Minibinder design against a four-helix bundle copper-binding protein

The target is a four-helix bundle copper-binding protein from Bacteroidota, possibly one domain of a longer chain.

Target sequence: MKSEKTNKLEHELVKCMTACETCATLCLQEDDVKKMARCIMVLRDCSDICMLTAKFVGRSSEHAKHVMKECIEICRICAEETGKFETDHCQHCSAICKECVEACETWMQTK

Starting binder, 63 residues: MSELERARRAFEEIYARLEADPDVTVEPEYDDENFPDYGVFVLIVRDRDGVLIDVYVFVGRKN

Modelled complex:
Amino acid sequence: MKSEKTNKLEHELVKCMTACETCATLCLQEDDVKKMARCIMVLRDCSDICMLTAKFVGRSSEHAKHVMKECIEICRICAEETGKFETDHCQHCSAICKECVEACETWMQTK
Amino acid sequence: MSELERARRAFEEIYARLEADPDVTVEPEYDDENFPDYGVFVLIVRDRDGVLIDVYVFVGRKN
Repeated sequence: MKSEKTNKLEHELVKCMTACETCATLCLQEDDVKKMARCIMVLRDCSDICMLTAKFVGRSSEHAKHVMKECIEICRICAEETGKFETDHCQHCSAICKECVEACETWMQTK
Repeated sequence: MSELERARRAFEEIYARLEADPDVTVEPEYDDENFPDYGVFVLIVRDRDGVLIDVYVFVGRKN
């Protein structure tokens, strides 16, 4: 059975994952998609690591802290990369990634 | 057919399939706040123990 803190973190990870996947889709629809290539790859990495981390935390894996460390790093890079672009979807995704990093860091401090 | 309607239909088709699967639970979400020009339909899938196993995202422009 998952704790309330684990459920709350999982929701934050799913929110970030969903935002990154949505943002990547919208980046592919931009007029100059080539300039977005790195951003799209970073968004896909961030989405994937958030999903994996949510699964590991949700089942209390002994490896959850290792995966969380990577998740924090990748989400920080994603927030920085998306933050470079003035489109609404990139700016909104950047803010969500920053909130996700904060939630993940808080979880790590209580472990 | 609009992008939003296409996204909604894809969401509904997958949702119906997942609802019929006895091995999973599925939670639908709709987010039109974080990306206001778009409808974002989400399916959160868990196994019988409540463990997250998949998330589906469908996006369509509202206009």

The site was a mostly helical surface formed by target residues between K2 and Q29, M51 and R59, and H89 and E99. All structures were predicted, and each effect on binding reflects a model's assessment of the interface, not a measurement. Changes are in the binder, and the residues they contact are the target's. The best design at any point is called the parent sequence.

The first trial was E29Y+N34L+V51F. Loop residues E29 and V51 had no consistent contacts, while N34, in helix 2, lay against I96. The variant ranked better and became the parent sequence. F51 covered G58 and R59, Y29 grazed T18, and L34 kept I96 while hydrogen-bonding to H92 through its backbone. Added nonpolar contact probably helped, though no single change can be credited.

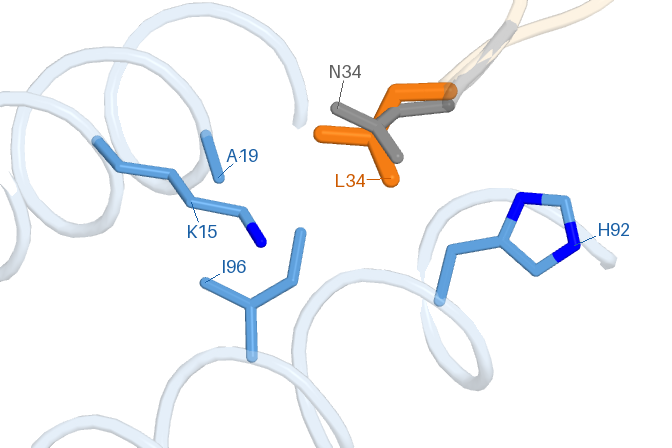
N34L near target K15, A19, H92 and I96, with the old side chain gray, the new one orange and target residues blue. Dashes in these pictures mark polar contacts in a single prediction; the description keeps to bonds found in a majority of the models.

E3Q+L34S+L52E altered a helix 1 residue that brushed Q29, the leucine on I96, and a loop leucine against M51, A54 and K55. Predicted binding was far weaker. The model could not place the binder reliably, perhaps because polar groups had replaced leucines that buried target surface.

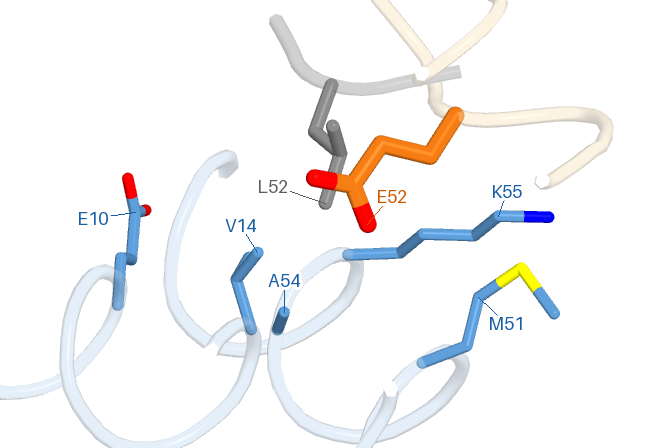
L52E with target E10, V14, M51, A54 and K55.

In F35L+P36I+V42Y, the original F35 touched A19, T22, L26 and H89, P36 met H92, and V42 grazed T18. Computed binding went down sharply. Neither L35 nor I36 held a contact, and L34 lost its hydrogen bond. Losing helix 2's grip apparently outweighed Y42 reaching V14 and T18 and a new salt bridge from D31 to K15.

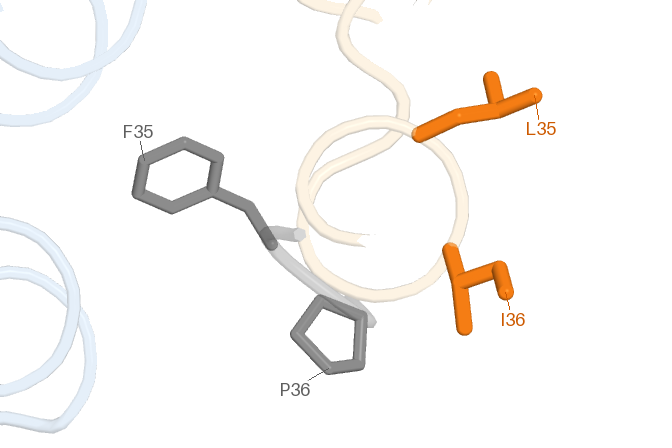
F35L+P36I, with the old binder laid onto the new pose and no target residue near enough to draw.

F35N+V57A changed the same phenylalanine and a strand 3 valine resting on T18 and E21. It ranked far worse. N35 kept only L26, and A57 hardly reached its partners, suggesting that the smaller side chains left the interface underfilled.

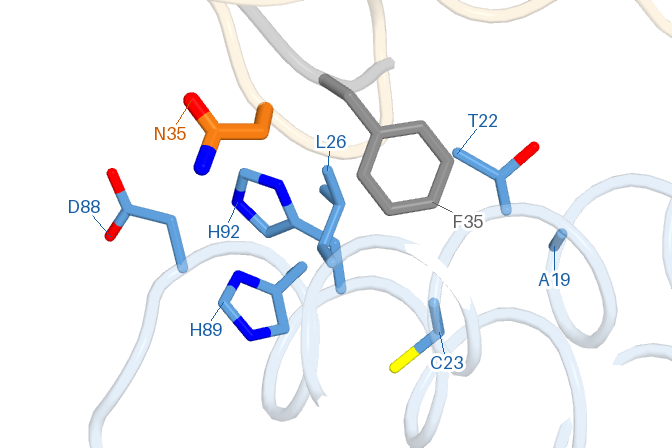
F35N with target A19, T22, L26, H89 and H92.

Next came V40Y+V42K+V57L. In strand 2, V40 lightly touched T18 and T22 and V42 skimmed T18; V57 sat on T18 and E21. The set was expected to hurt greatly. Y40 hydrogen-bonded to T22 and L57 kept the valine's partners, but binder I44 left V14 and V59 left T22. Extra bulk may have propped the sheet away from the target.

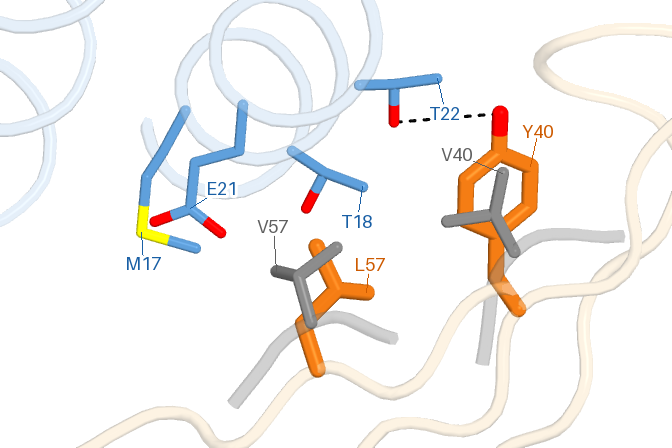
V57L+V40Y with target M17, T18, E21 and T22.

F35M+V59E replaced the ring spanning A19, T22, L26 and H89, and the strand 3 valine on T22. Predicted binding was much weaker. M35 reached only L26 and D88, E59 hydrogen-bonded to T22, and L34 lost I96. Like leucine and asparagine, methionine seemed a poor substitute for the broad ring in this pose.

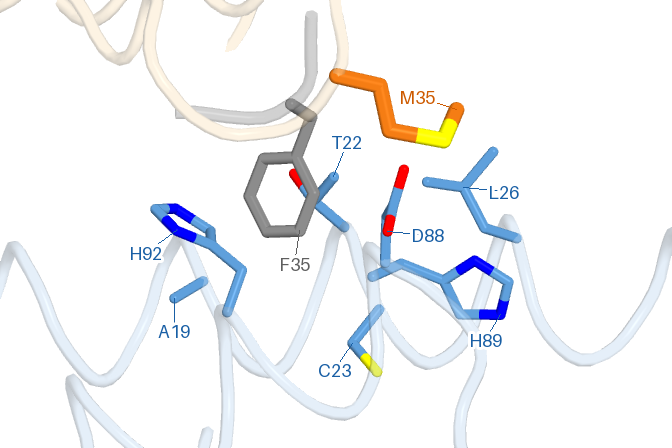
F35M with target A19, T22, L26, D88 and H89.

P36K+V57Y+V59L involved the proline on H92 and the valines on T18, E21 and T22. Computed binding went up, and all three were carried forward. K36 had no lasting contact, L59 stayed on T22, and Y57 kept T18 and E21 while adding a hydrogen bond to E21. The binder shifted: E27 and Y29 hydrogen-bonded to H11, while L34 left H92 and I96, and F35 left A19. The gain may have come from the new pose as much as from any one side chain.

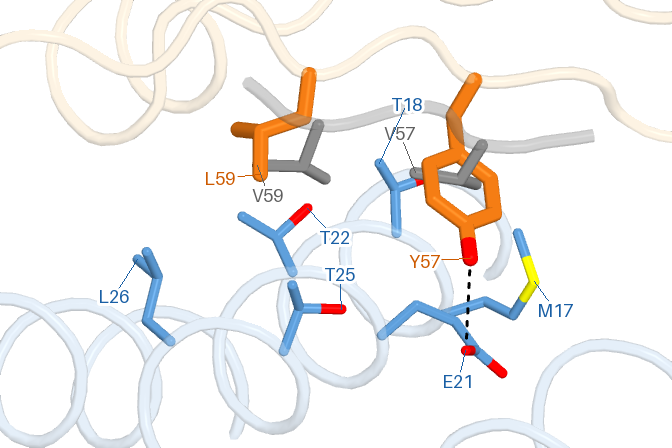
V57Y+V59L with target T18, E21, T22 and T25.

Y38L+R46I+D54R followed. Y38, in helix 2, now lay among A19, T22, L26, H89 and H92 and hydrogen-bonded to the backbone of H89 and C93. R46, in strand 2, formed a salt bridge with E10 close to the like-charged K2, and D54 brushed M51. The variant ranked far worse. No dependable pose emerged, plausibly because the new aliphatic side chains could make neither the hydrogen bonds nor the salt bridge.

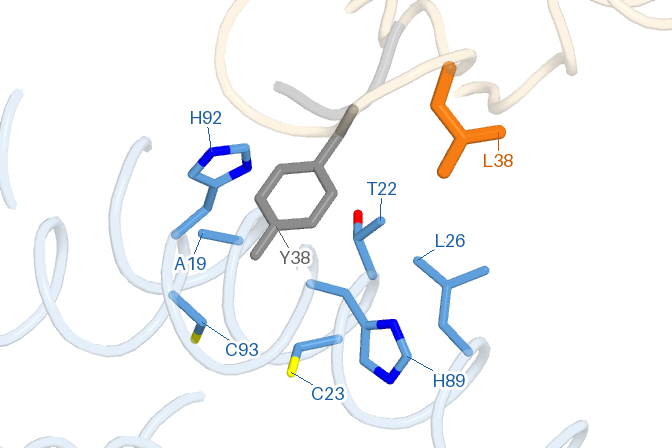
Y38L with target A19, T22, L26, H89, H92 and C93.

D37A+I53A changed a helix 2 aspartate against H92 and a strand 3 isoleucine just touching M51 and K55. Predicted binding was stronger, making this the parent sequence. Both alanines kept those contacts, while binder E33 gained I96 and L52 gained A54. Trimming side chains may have let their neighbors settle closer.

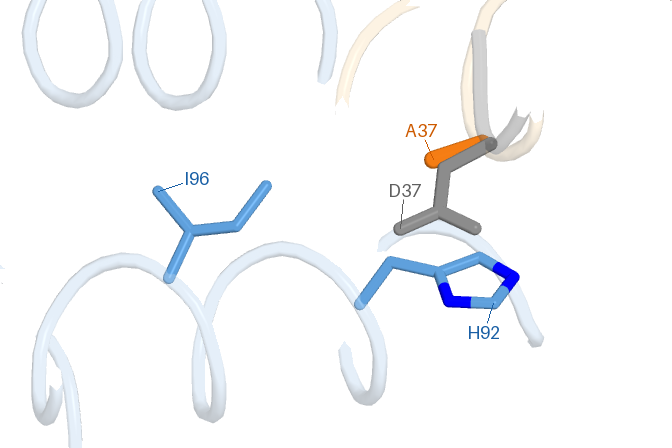
D37A with target H92 and I96.

In D31L+R46Y+G50A, loop residue D31 had been salt-bridged to K15, R46 to E10, and the backbone of G50 hydrogen-bonded to K2. Computed binding fell steeply. The binder's position became uncertain, likely reflecting the removed charge pairs, although alanine might also have strained the glycine's loop.

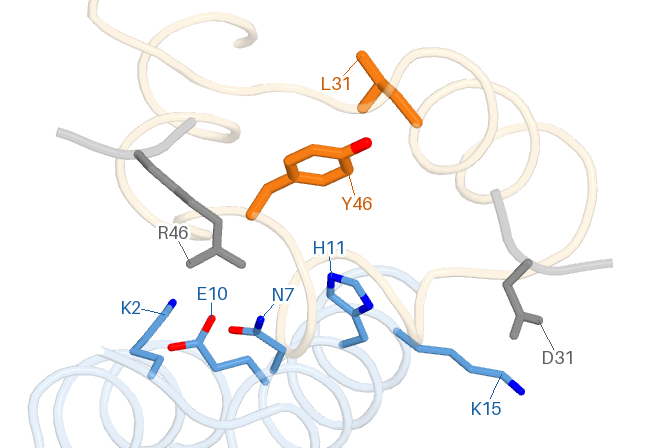
R46Y+D31L laid onto the parent sequence's pose, with target K2, E10, H11 and K15.

A37I+Y57R replaced the alanine on H92 and the tyrosine over T18 and E21. This pair was expected to hurt badly. I37 still met H92, and R57 reached M17 and formed a salt bridge with E21, but binder L59 lost T22 and T25, and F51 lost G58. The new charge pair apparently could not repay looser packing elsewhere.

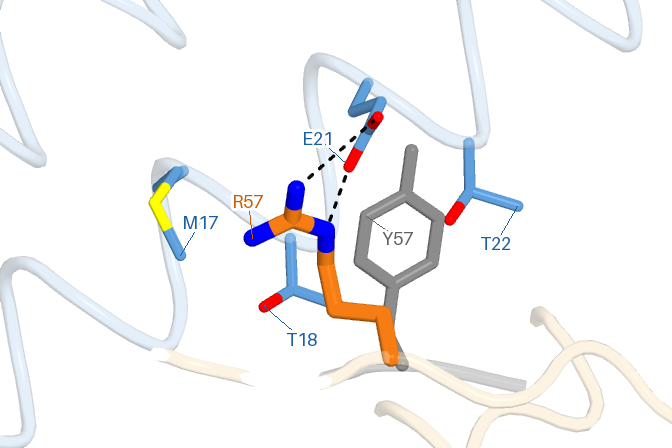
Y57R with target M17, T18, E21 and T22.

E27K+Y38L+R61E altered the strand 1 glutamate bonded to H11, the tyrosine between T22 and H89, and a loop arginine that lay on L26 and hydrogen-bonded to Q29. It ranked far worse. The model found no convincing placement, and either charge reversal could have compounded the loss of the ring.

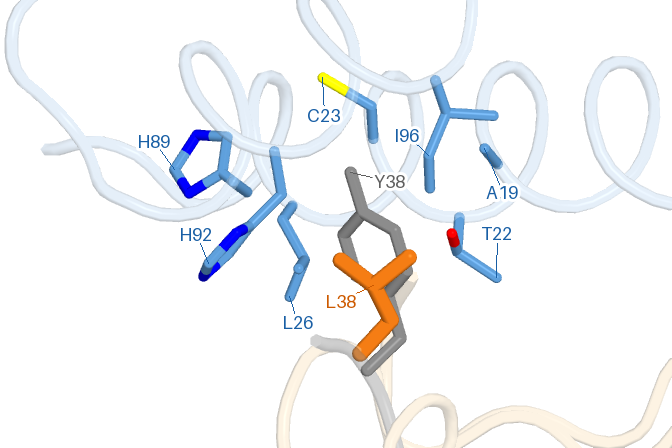
Y38L laid onto the parent sequence's pose, with target A19, T22, L26, H89 and H92.

A37G+R46K changed the residues facing H92 and E10. Predicted binding was far weaker. K46 preserved the salt bridge, but G37 no longer touched H92. The binder shifted, regaining earlier contacts at L34 and F35 while Y29 came off H11 and K15. Glycine may have loosened helix 2, or lysine may have been an imperfect stand-in for arginine.

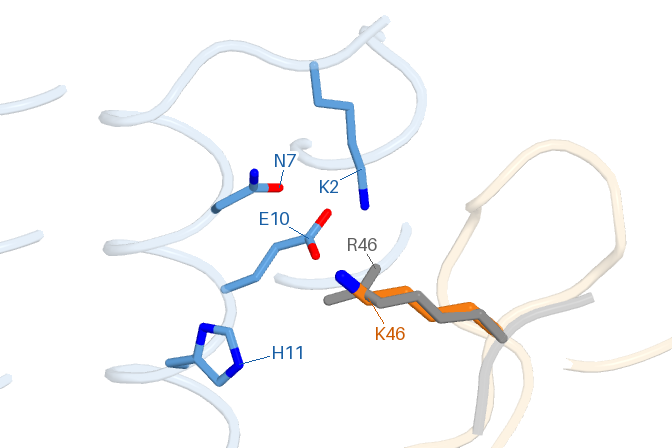
R46K with target K2, N7, E10 and H11.

R46N+F51E+L52Q covered the partner of E10 and the loop pair lying across M51, A54, K55, G58 and R59. Computed binding dropped a long way, leaving no trustworthy pose. The loop probably needed hydrophobic side chains, though the salt bridge was removed too.

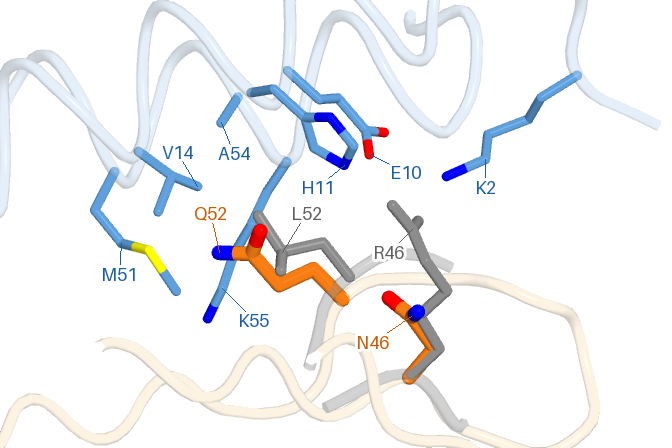
L52Q+R46N laid onto the parent sequence's pose, with target E10, M51, A54 and K55.

Before E33R+L34M+R46E, helix 2's E33 touched I96 and paired with K15 near the like-charged E99, L34 rested on K15, T18 and A19, and R46 paired with E10. The variant ranked far worse. Its placement was unresolved, but arginine facing K15 and glutamate facing E10 would plausibly have turned attraction into repulsion.

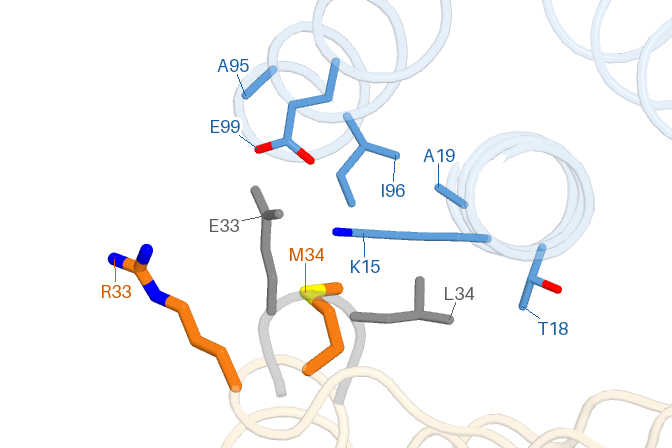
E33R+L34M laid onto the parent sequence's pose, with target K15, T18, A19, I96 and E99.

I44T+Y57V changed the strand 2 isoleucine on V14 and the tyrosine bonded to E21. Predicted binding was much weaker, and the model settled on no reliable arrangement. Valine had served at 57 earlier, so the shifted pose may have depended on tyrosine, or threonine may have been too small and polar for V14.

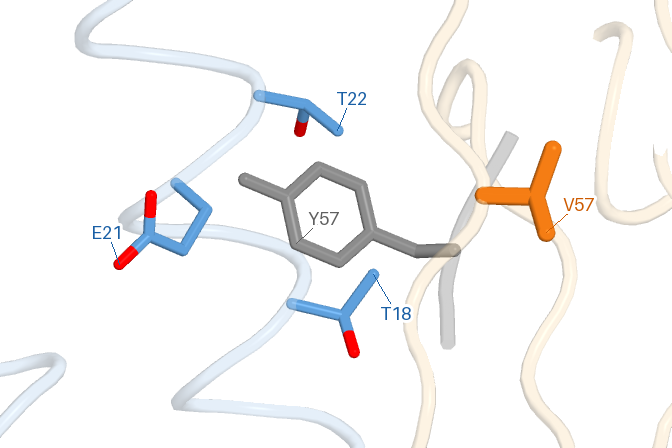
Y57V laid onto the parent sequence's pose, with target T18, E21 and T22.

Y38L+R61K replaced the tyrosine bonded to the H89 and C93 backbone and the arginine on L26 and Q29. Computed binding went far down. L38 retained only A19 and H89, K61 merely skimmed L26, and the hydrogen bonds at both positions vanished. Together with the other Y38L variants, this pointed to the tyrosine as an anchor.

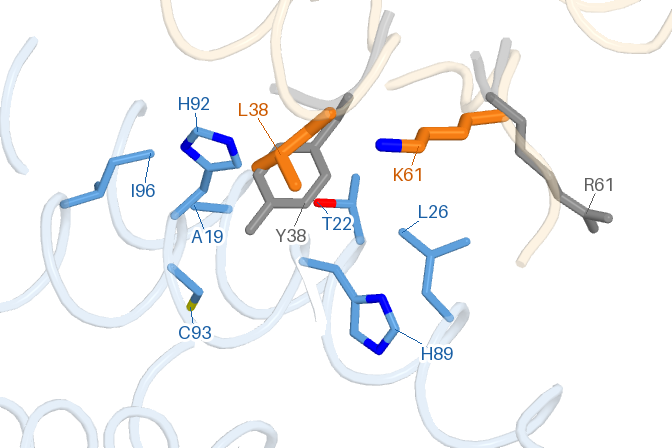
Y38L+R61K with target A19, T22, L26, H89, H92 and C93.

E33Q+I44M+R61Y changed the residues contacting K15 and I96, V14, and L26 and Q29, respectively. It ranked about the same, and the parent sequence was kept. Q33 hydrogen-bonded to both K15 and E99, M44 touched H11 as well as V14, and Y61 stayed on L26. These gains may have offset the lost salt bridge, the lost Q29 bond and reduced contact at binder F51 and L52.

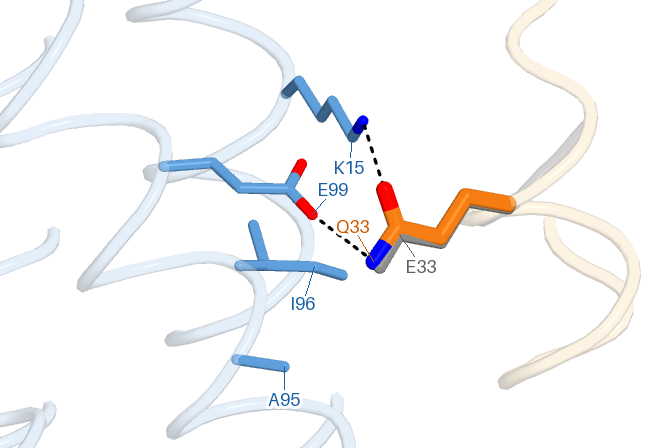
E33Q with target K15, A95, I96 and E99.

The best design carried E29Y+N34L+P36K+D37A+V51F+I53A+V57Y+V59L. It ranked far better than the start, and its interface was predicted with confidence.

Final sequence: MSELERARRAFEEIYARLEADPDVTVEPYYDDELFKAYGVFVLIVRDRDGFLADVYYFLGRKN

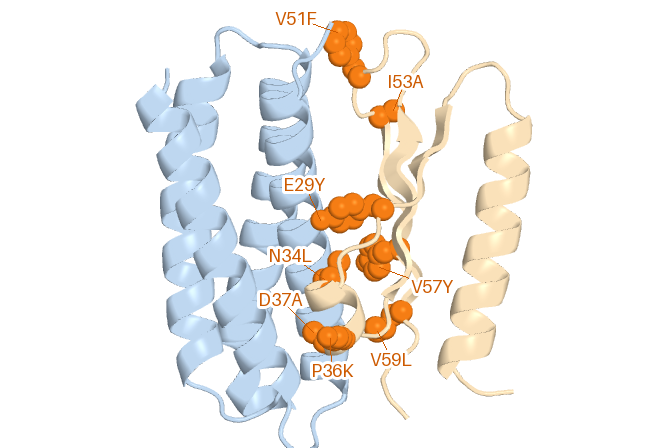
The final complex, with the target pale blue, the binder pale orange and side chains that differ from the start as orange spheres.

Since changes always came in groups, preferences at single positions remained inferences. The predictions favored an aromatic side chain in helix 2 against the target's A19, T22, L26 and H89: F35 in the early pose, then Y38 with its hydrogen bonds to the target backbone. Small A37 suited the target's H92. Along the binder's sheet and loops, they favored Y57 over T18 and E21, Y29 against H11 and K15, and hydrophobic residues at 44 for V14, 59 for T22 and T25, and 51 and 52 for the stretch from M51 to R59.

Among polar contacts, the predictions favored binder R46 opposite E10, D31 and E33 opposite K15, and E27 at H11, with room for Q33, M44 and Y61 together. They disfavored variants that replaced the anchoring rings, made the 51–52 loop polar, crowded 40 and 42, or reversed the paired charges, and even lysine at 46 or 61 appeared only in much weaker predicted binders.